Scientist: The target is a GGDEF domain-containing protein from Mumia, possibly just one domain of it, and the binder is a 65-residue minibinder.

Target sequence: MTHIEDPLHRPDRRQASPASDGSEGLFGVPIRRLDALGETLASGGDLAGVAVELGATAATDGIGWSELLRDVEDVCRGVSGSLPPYELVREMSIAWTEAVLQHAHTLSCEDPLTGLATPAHLRTRLDEAYRVAEREGYDAGSRWVFVVAELPAGGGPEAGLLRSLSMLALSETMRTCFDADETIARVGERRAVTLVERESGTDRFGALKDLLDAAVDLPQVRLWVEGLPRGSESASRLLDELSR

Starting binder: HSRDRDGRSDEDERRERRERKRMKKMLERFLPYLKRRYKNTDSPTSKYFLGQLIEFAESMIEFLS

Predicted complex (target, then binder):
Amino acid sequence: MTHIEDPLHRPDRRQASPASDGSEGLFGVPIRRLDALGETLASGGDLAGVAVELGATAATDGIGWSELLRDVEDVCRGVSGSLPPYELVREMSIAWTEAVLQHAHTLSCEDPLTGLATPAHLRTRLDEAYRVAEREGYDAGSRWVFVVAELPAGGGPEAGLLRSLSMLALSETMRTCFDADETIARVGERRAVTLVERESGTDRFGALKDLLDAAVDLPQVRLWVEGLPRGSESASRLLDELSR
Amino acid sequence: HSRDRDGRSDEDERRERRERKRMKKMLERFLPYLKRRYKNTDSPTSKYFLGQLIEFAESMIEFLS
Repeated sequence: MTHIEDPLHRPDRRQASPASDGSEGLFGVPIRRLDALGETLASGGDLAGVAVELGATAATDGIGWSELLRDVEDVCRGVSGSLPPYELVREMSIAWTEAVLQHAHTLSCEDPLTGLATPAHLRTRLDEAYRVAEREGYDAGSRWVFVVAELPAGGGPEAGLLRSLSMLALSETMRTCFDADETIARVGERRAVTLVERESGTDRFGALKDLLDAAVDLPQVRLWVEGLPRGSESASRLLDELSR
Repeated sequence: HSRDRDGRSDEDERRERRERKRMKKMLERFLPYLKRRYKNTDSPTSKYFLGQLIEFAESMIEFLS
């Protein structure tokens, strides 16, 4: 793949020559970071800190995982004659995915992994529901509820990645059950909330629970209905609490 | 207290094998969800991001194999 027709591309050293320059047009991880990896491997030093820095900075620089892994494999082959140690790749992968996920959140009006609404969007829908209820003279809590789904708190180095992937699966299931244009929002790393009419939430809660209980791919999901208070300000505080 | 391969104990090697299997199984489990989301989204931002995660999962599964 690196060589489809590479008359345009030279070796990484802009010139197959020793002299260097001030410009870095290289693909992949900058050579300075790979030098640190090589030195740590040669000295038998601790790889965890180097791994975290490699993964996070590669992600921040827009370097894809396959390219990062390939560069690391080349260094490990050159220094140690072997594949990268699993600990190095694991820590690097955790740091890379965390940084990619964080960057995506800064660029999107919705959760880019799941497509779920943001807390801000849900709050707008909530405010609208309370304004309509006031105008029409009924209690918003008599018409609307939240259906809340929460993933377990995980431990260990892969907990963040597992939680993100589990949220993706959870969101798919919730969209299956709430497919009538309900607002489904990700309000935290472990929590998704649907604003739904009380009758619909009651009717669909059992189906959602059955699907979640049958889902072998999801950890155990806590599911409940949260009643909405009479006042809009109290509802806003409830949403703040759910988002923690 | 014996040393095998680079001074690691048999317990360390068994722990690593379990961790590799667990990571591989996790990625294999969720790869179909990533692909379905990719297919079903019209958002260019989401397609780009999901594409990066699909590539990550496939590459990592291969590394762990």

What is the site like?

Colleague: It is mostly helical, with nonpolar target residues such as Trp65, Trp96, Leu161 and Leu165, acidic ones such as Glu158 and Glu172, and loops around Pro112 and Asp217. Two binder helices lie against it. All structures and outcomes here are model predictions, so experiments might show something different.

Scientist: We compare each mutant with the template, the best design so far. What does F56V do in the binder's second helix?

Colleague: It is inferior by the score. Phe56 reaches the target's Trp65, Ser93, Trp96, Thr97 and Leu161, whereas valine keeps only the tryptophans. Neighboring binder residues pick up contacts, but these apparently cannot replace a large ring filling this space.

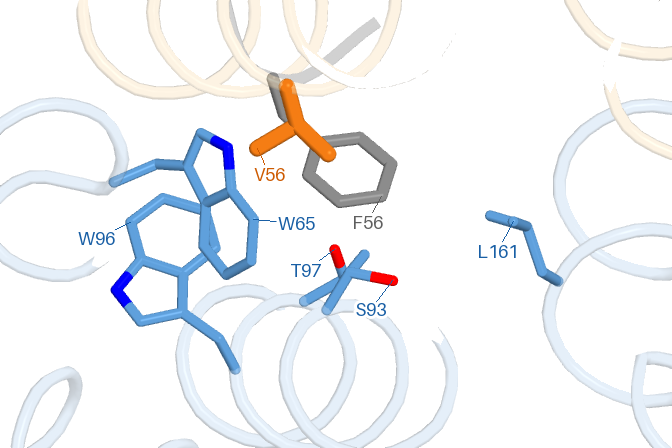
F56V beside target Trp65, Trp96 and Leu161, with the old side chain gray, the new one orange and target residues blue. In every panel, a dashed line is a polar contact in that particular model; the description keeps to bonds found in a majority of the models.

Scientist: And R37G, in the first helix?

Colleague: The score is about the same, so the template stays. Arg37 forms a salt bridge with the target's Glu110, hydrogen-bonds to the backbone of Leu113 and Thr114, and touches Leu168. Glycine makes no steady contact, so those interactions seem to bring little net benefit.

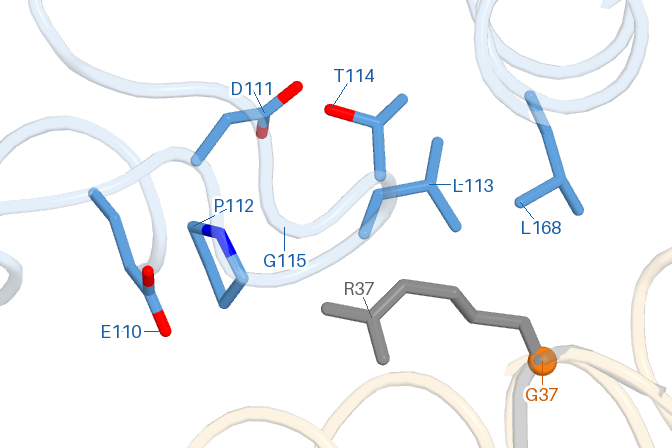
R37G with target Glu110, Leu113, Thr114 and Leu168.

Scientist: What about F30K, in the same helix?

Colleague: Predicted affinity is essentially unchanged. Phe30 lies against the target's Leu162, Leu165, Ser166, Ala169 and Asp217. Lysine retains Leu165 and Ser166 and hydrogen-bonds to the Asp217 backbone, which may offset the lost packing. It is not carried forward.

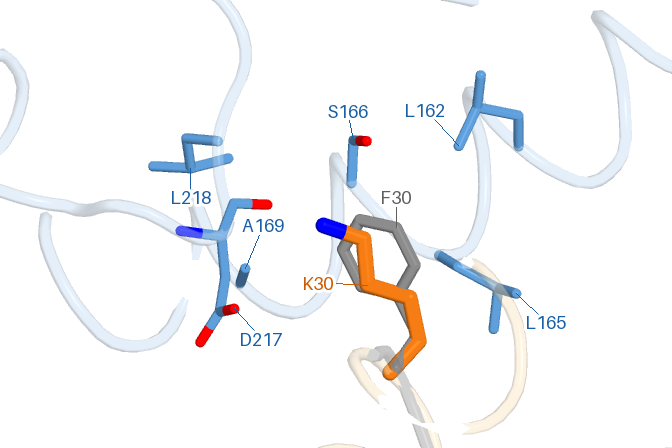
F30K with target Leu162, Leu165, Ser166, Ala169 and Asp217.

Scientist: How does S46W fare in the second helix?

Colleague: It ties with the template and is set aside. Ser46 hydrogen-bonds to the target's Pro112 backbone. Tryptophan instead spreads over Ala104, Ser108, Glu110 and Pro112 and hydrogen-bonds to Glu110. However, binder Arg37 loses its salt bridge, and binder Phe30 and Leu34 lose some leucine contacts, so gains and losses may cancel.

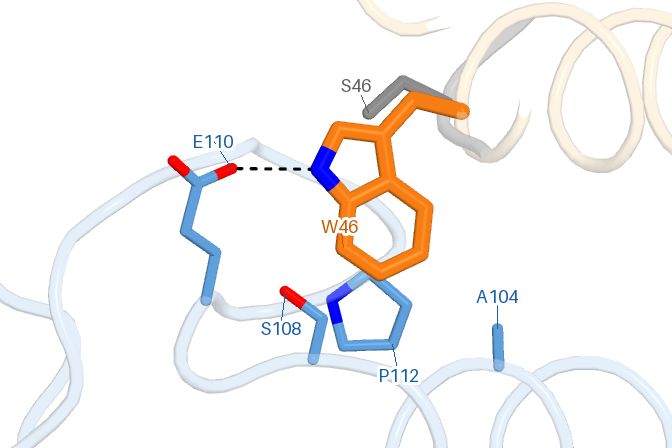
S46W with target Ala104, Ser108, Glu110 and Pro112.

Scientist: What happens with F30Y?

Colleague: No real change in affinity is expected, and the starting design remains the template. Tyrosine preserves most of phenylalanine's contacts, giving up the target's Leu162 and adding a hydrogen bond to the Asp217 backbone. That looks like an even exchange.

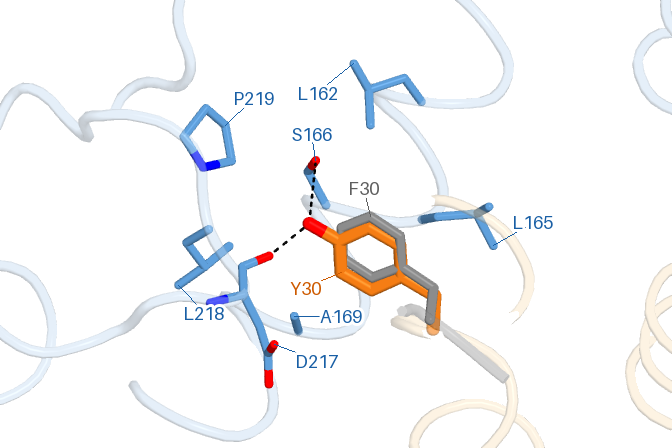
F30Y with target Leu162, Leu165, Ser166, Ala169 and Asp217.

Scientist: And F30Y/F49R, with a substitution in each helix?

Colleague: This mutant is superior by the score and becomes the template. Tyr30 now hydrogen-bonds to the target's Ser166 as well as the Asp217 backbone. Phe49 touches target Val100 and Ala104, while Arg49 touches Val100 and Pro112. Since F30Y alone is neutral, the gain points to Arg49, possibly in cooperation with Tyr30. Arginine forms no salt bridge here, but its long, flexible chain may fit better beside the loop.

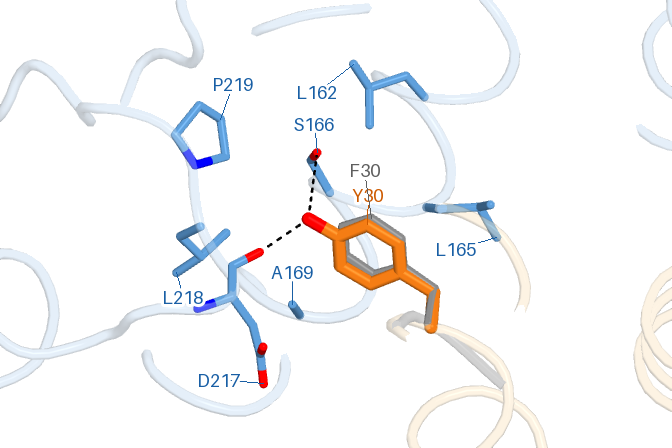
The F30Y substitution of the pair, with target Leu165, Ser166, Ala169 and Asp217.

Scientist: What does E16L do in the first helix?

Colleague: It leaves the score about level and is not kept. Glu16 rests against the target's Tyr86, whereas leucine touches Glu87. Binder Arg29 also gains a salt bridge with target Asp217. An acidic side chain seems unnecessary at position 16.

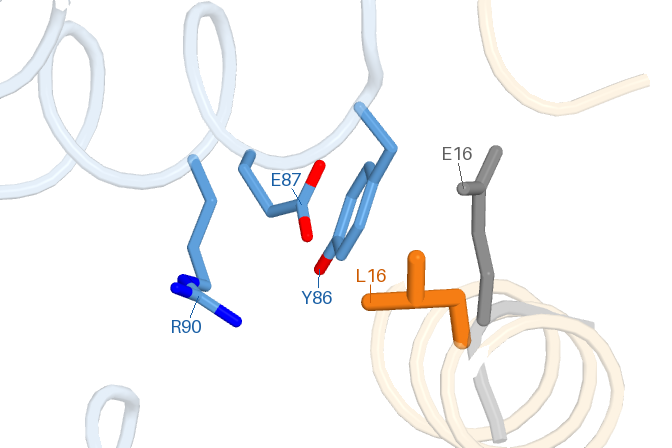
E16L with target Tyr86, Glu87 and Arg90.

Scientist: And R20K, one helical turn along?

Colleague: Predicted affinity holds steady, so Arg20 stays. Both side chains lie against the target's Tyr86, and both are long, flexible and positively charged, which probably makes them interchangeable. The salt bridge from binder Arg29 to target Asp217 appears here too, without evident benefit.

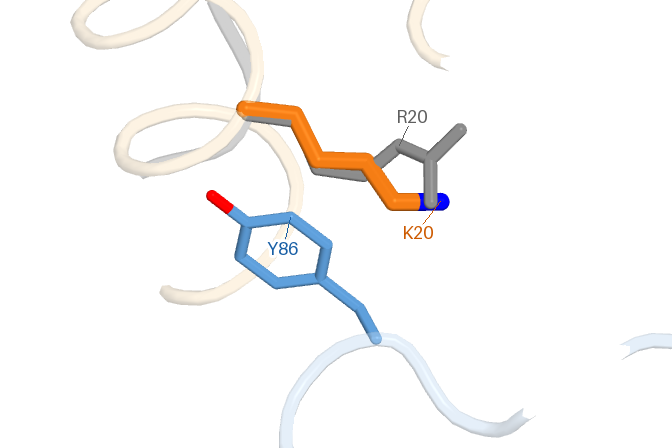
R20K with target Tyr86.

Scientist: How about R49Y in the second helix?

Colleague: That is expected to reduce affinity, so we keep Arg49. Tyrosine retains the target's Val100 and trades Pro112 for Ala104, Leu107 and a hydrogen bond to His103. These added contacts do not explain the decline. Still, both aromatic residues at this position miss Pro112 and trail arginine, suggesting that its reach toward the loop or its charge matters.

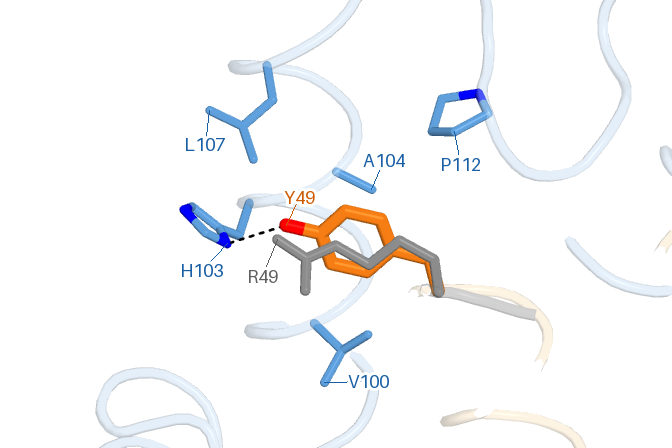
R49Y with target Val100, His103, Ala104, Leu107 and Pro112.

Scientist: What is the outcome of R20F?

Colleague: It is far inferior by the score and is dropped. Phenylalanine still touches the target's Tyr86, but other contacts along the first helix disappear: binder Met23 leaves Glu158, Met26 leaves Leu161, and Arg36 loses its salt bridge with Glu172. Binder Glu19 also comes close to the like-charged target Glu158. Given that lysine is tolerated, I infer that a rigid, uncharged ring unsettles how this helix sits.

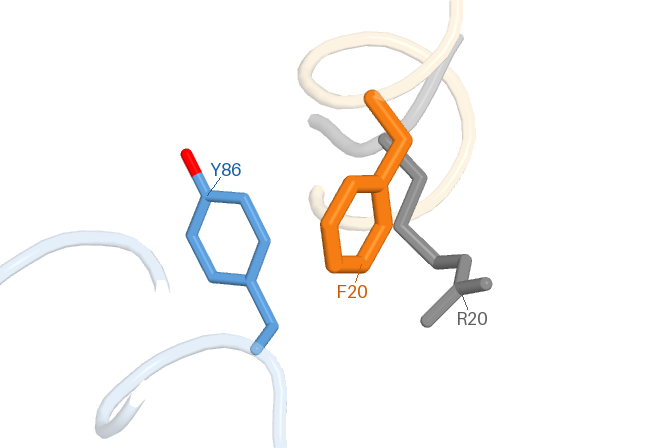
R20F with target Tyr86.

Scientist: And L53M, in the second helix?

Colleague: This substitution is expected to enhance affinity, and it joins the template. Leu53 touches the target's Val100, whereas methionine reaches Thr97 and Leu101. Its longer, unbranched side chain probably settles more comfortably against that target helix while remaining nonpolar.

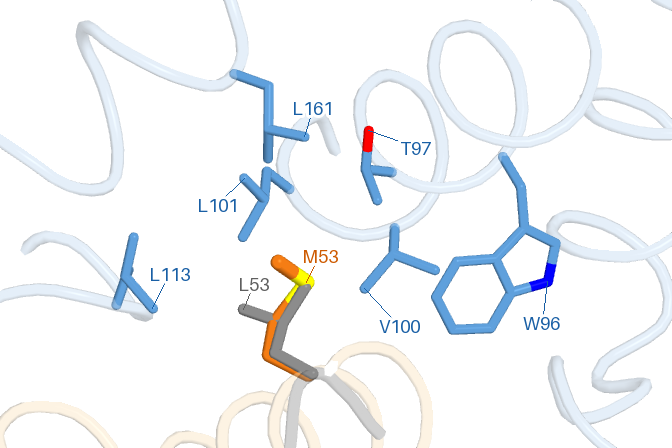
L53M with target Thr97, Val100 and Leu101.

Scientist: What does L50M/E55L do in that helix?

Colleague: By the score, the mutant is inferior, so neither substitution is kept. Met50 touches the target's Leu113 just as Leu50 does. Glu55 hydrogen-bonds to target Ser66, but leucine cannot do so and has no steady contact. Binder Ser46 also loses a hydrogen bond that it makes to target Glu110 in the template. Either polar loss could matter, and neither substitution appears alone, so the blame cannot be assigned.

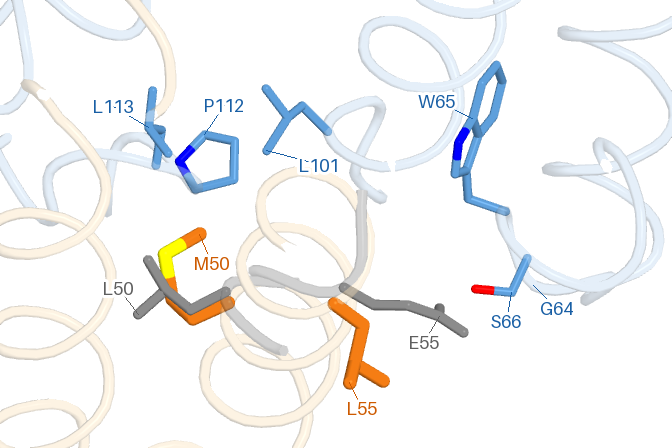
L50M/E55L with target Ser66, Pro112 and Leu113.

Scientist: How does E16Q/M23Y fare in the first helix?

Colleague: It scores much like the template, which stays. Gln16 keeps glutamate's contact with the target's Tyr86. Tyr23, like methionine, touches target Glu158 and Leu161, and it adds a hydrogen bond to Ser93. Meanwhile binder Met26 loses Leu165, Met53 loses Thr97, and Glu19 approaches the like-charged Glu87, perhaps offsetting the gain.

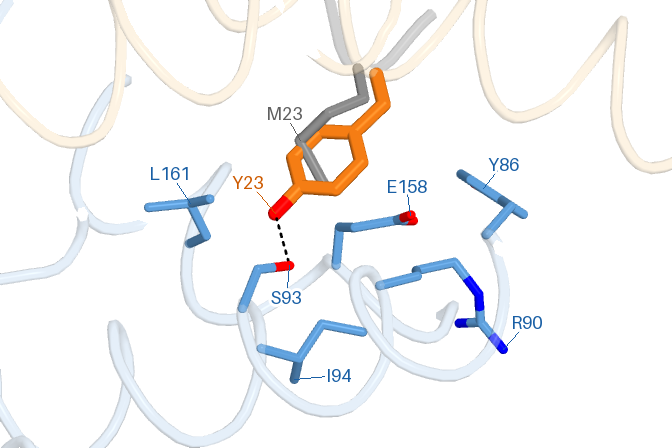
The M23Y substitution of the pair, with target Ser93, Glu158 and Leu161.

Scientist: And E16Q by itself?

Colleague: Little change in affinity is predicted, and Glu16 is retained. Glutamine swaps the contact with the target's Tyr86 for a hydrogen bond to Glu87, while binder Arg49 loses a hydrogen bond that it makes to the target's Val100 backbone in the template. With glutamate, leucine and glutamine all comparable, position 16 looks permissive.

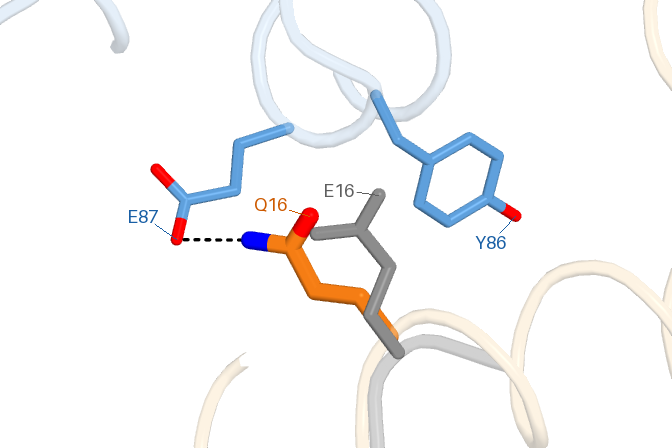
E16Q with target Tyr86 and Glu87.

Scientist: What about L50V in the second helix?

Colleague: The mutant is superior by the score and takes over as the template. Valine touches the target's Leu113 just as leucine does, so the visible differences lie elsewhere. Binder Arg37 regains its salt bridge with Glu110 and shifts its backbone hydrogen bond from Thr114 to Leu113. Binder Arg36 lies closer against Glu172, and Arg49 loses its bond to Val100. A smaller side chain may let the loop sit more comfortably, though the neutral R37G result cautions against crediting Arg37.

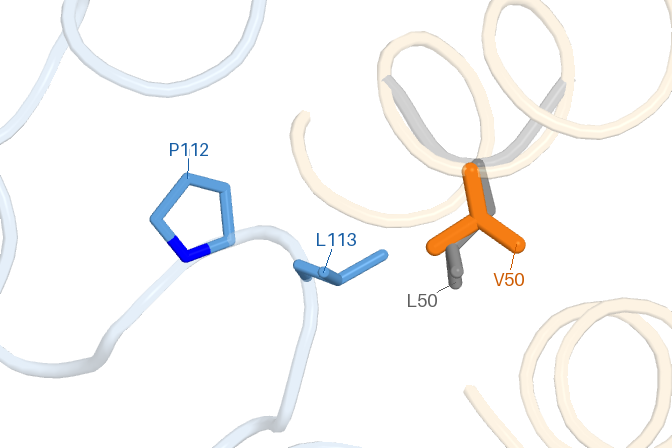
L50V with target Pro112 and Leu113.

Scientist: And F63E, near that helix's end?

Colleague: The score barely moves, so Phe63 stays. Phenylalanine touches the target's Leu69 and Val89, while glutamate keeps only Leu69 and sits near the like-charged Glu73. The contacts do not explain why that is tolerated, although a position near the terminus may have room to adjust.

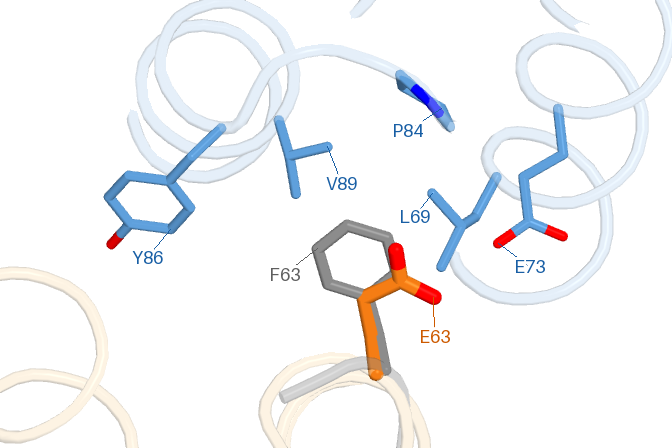
F63E with target Leu69, Glu73 and Val89.

Scientist: Which design is best overall?

Colleague: The one carrying F30Y/F49R/L50V/L53M. It is far superior to the start by the score, and its interface is predicted with confidence.

Final binder: HSRDRDGRSDEDERRERRERKRMKKMLERYLPYLKRRYKNTDSPTSKYRVGQMIEFAESMIEFLS

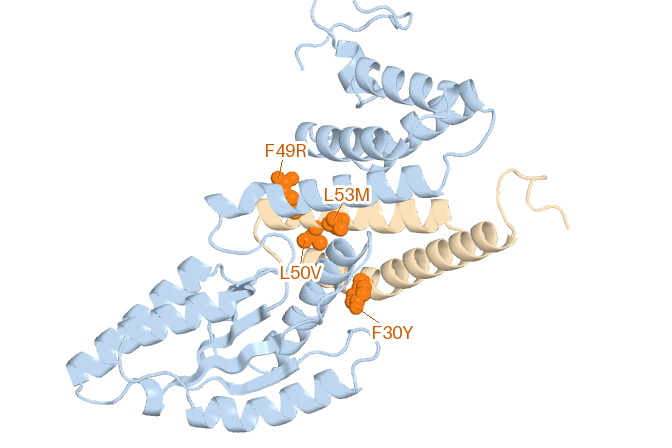
The final complex, with the target pale blue, the binder pale orange and side chains that differ from the start as orange spheres.

Scientist: So what does this target want from a binder?

Colleague: The predictions favor careful fit along the binder's second helix. They point to a large ring at position 56 against the target's Trp65 and Trp96, methionine at 53 toward Thr97 and Leu101, and compact valine at 50 beside Leu113. At 49, near target Pro112, they prefer arginine to an aromatic residue.

In the first helix, they favor arginine or lysine at 20 against the target's Tyr86. Binder Met26, Tyr30, Tyr33 and Leu34 cover the target surface from Leu161 to Ala169, though position 30 also accepts phenylalanine or lysine, and the others are not varied. Positions 16, 37, 46 and 63 tolerate quite different side chains.

The substitutions predicted to hurt are valine at 56, tyrosine at 49, the L50M/E55L pair and, above all, phenylalanine at 20. Extra contacts alone are a poor guide on this surface, since a side chain that gains them can leave the modelled affinity unchanged or lower.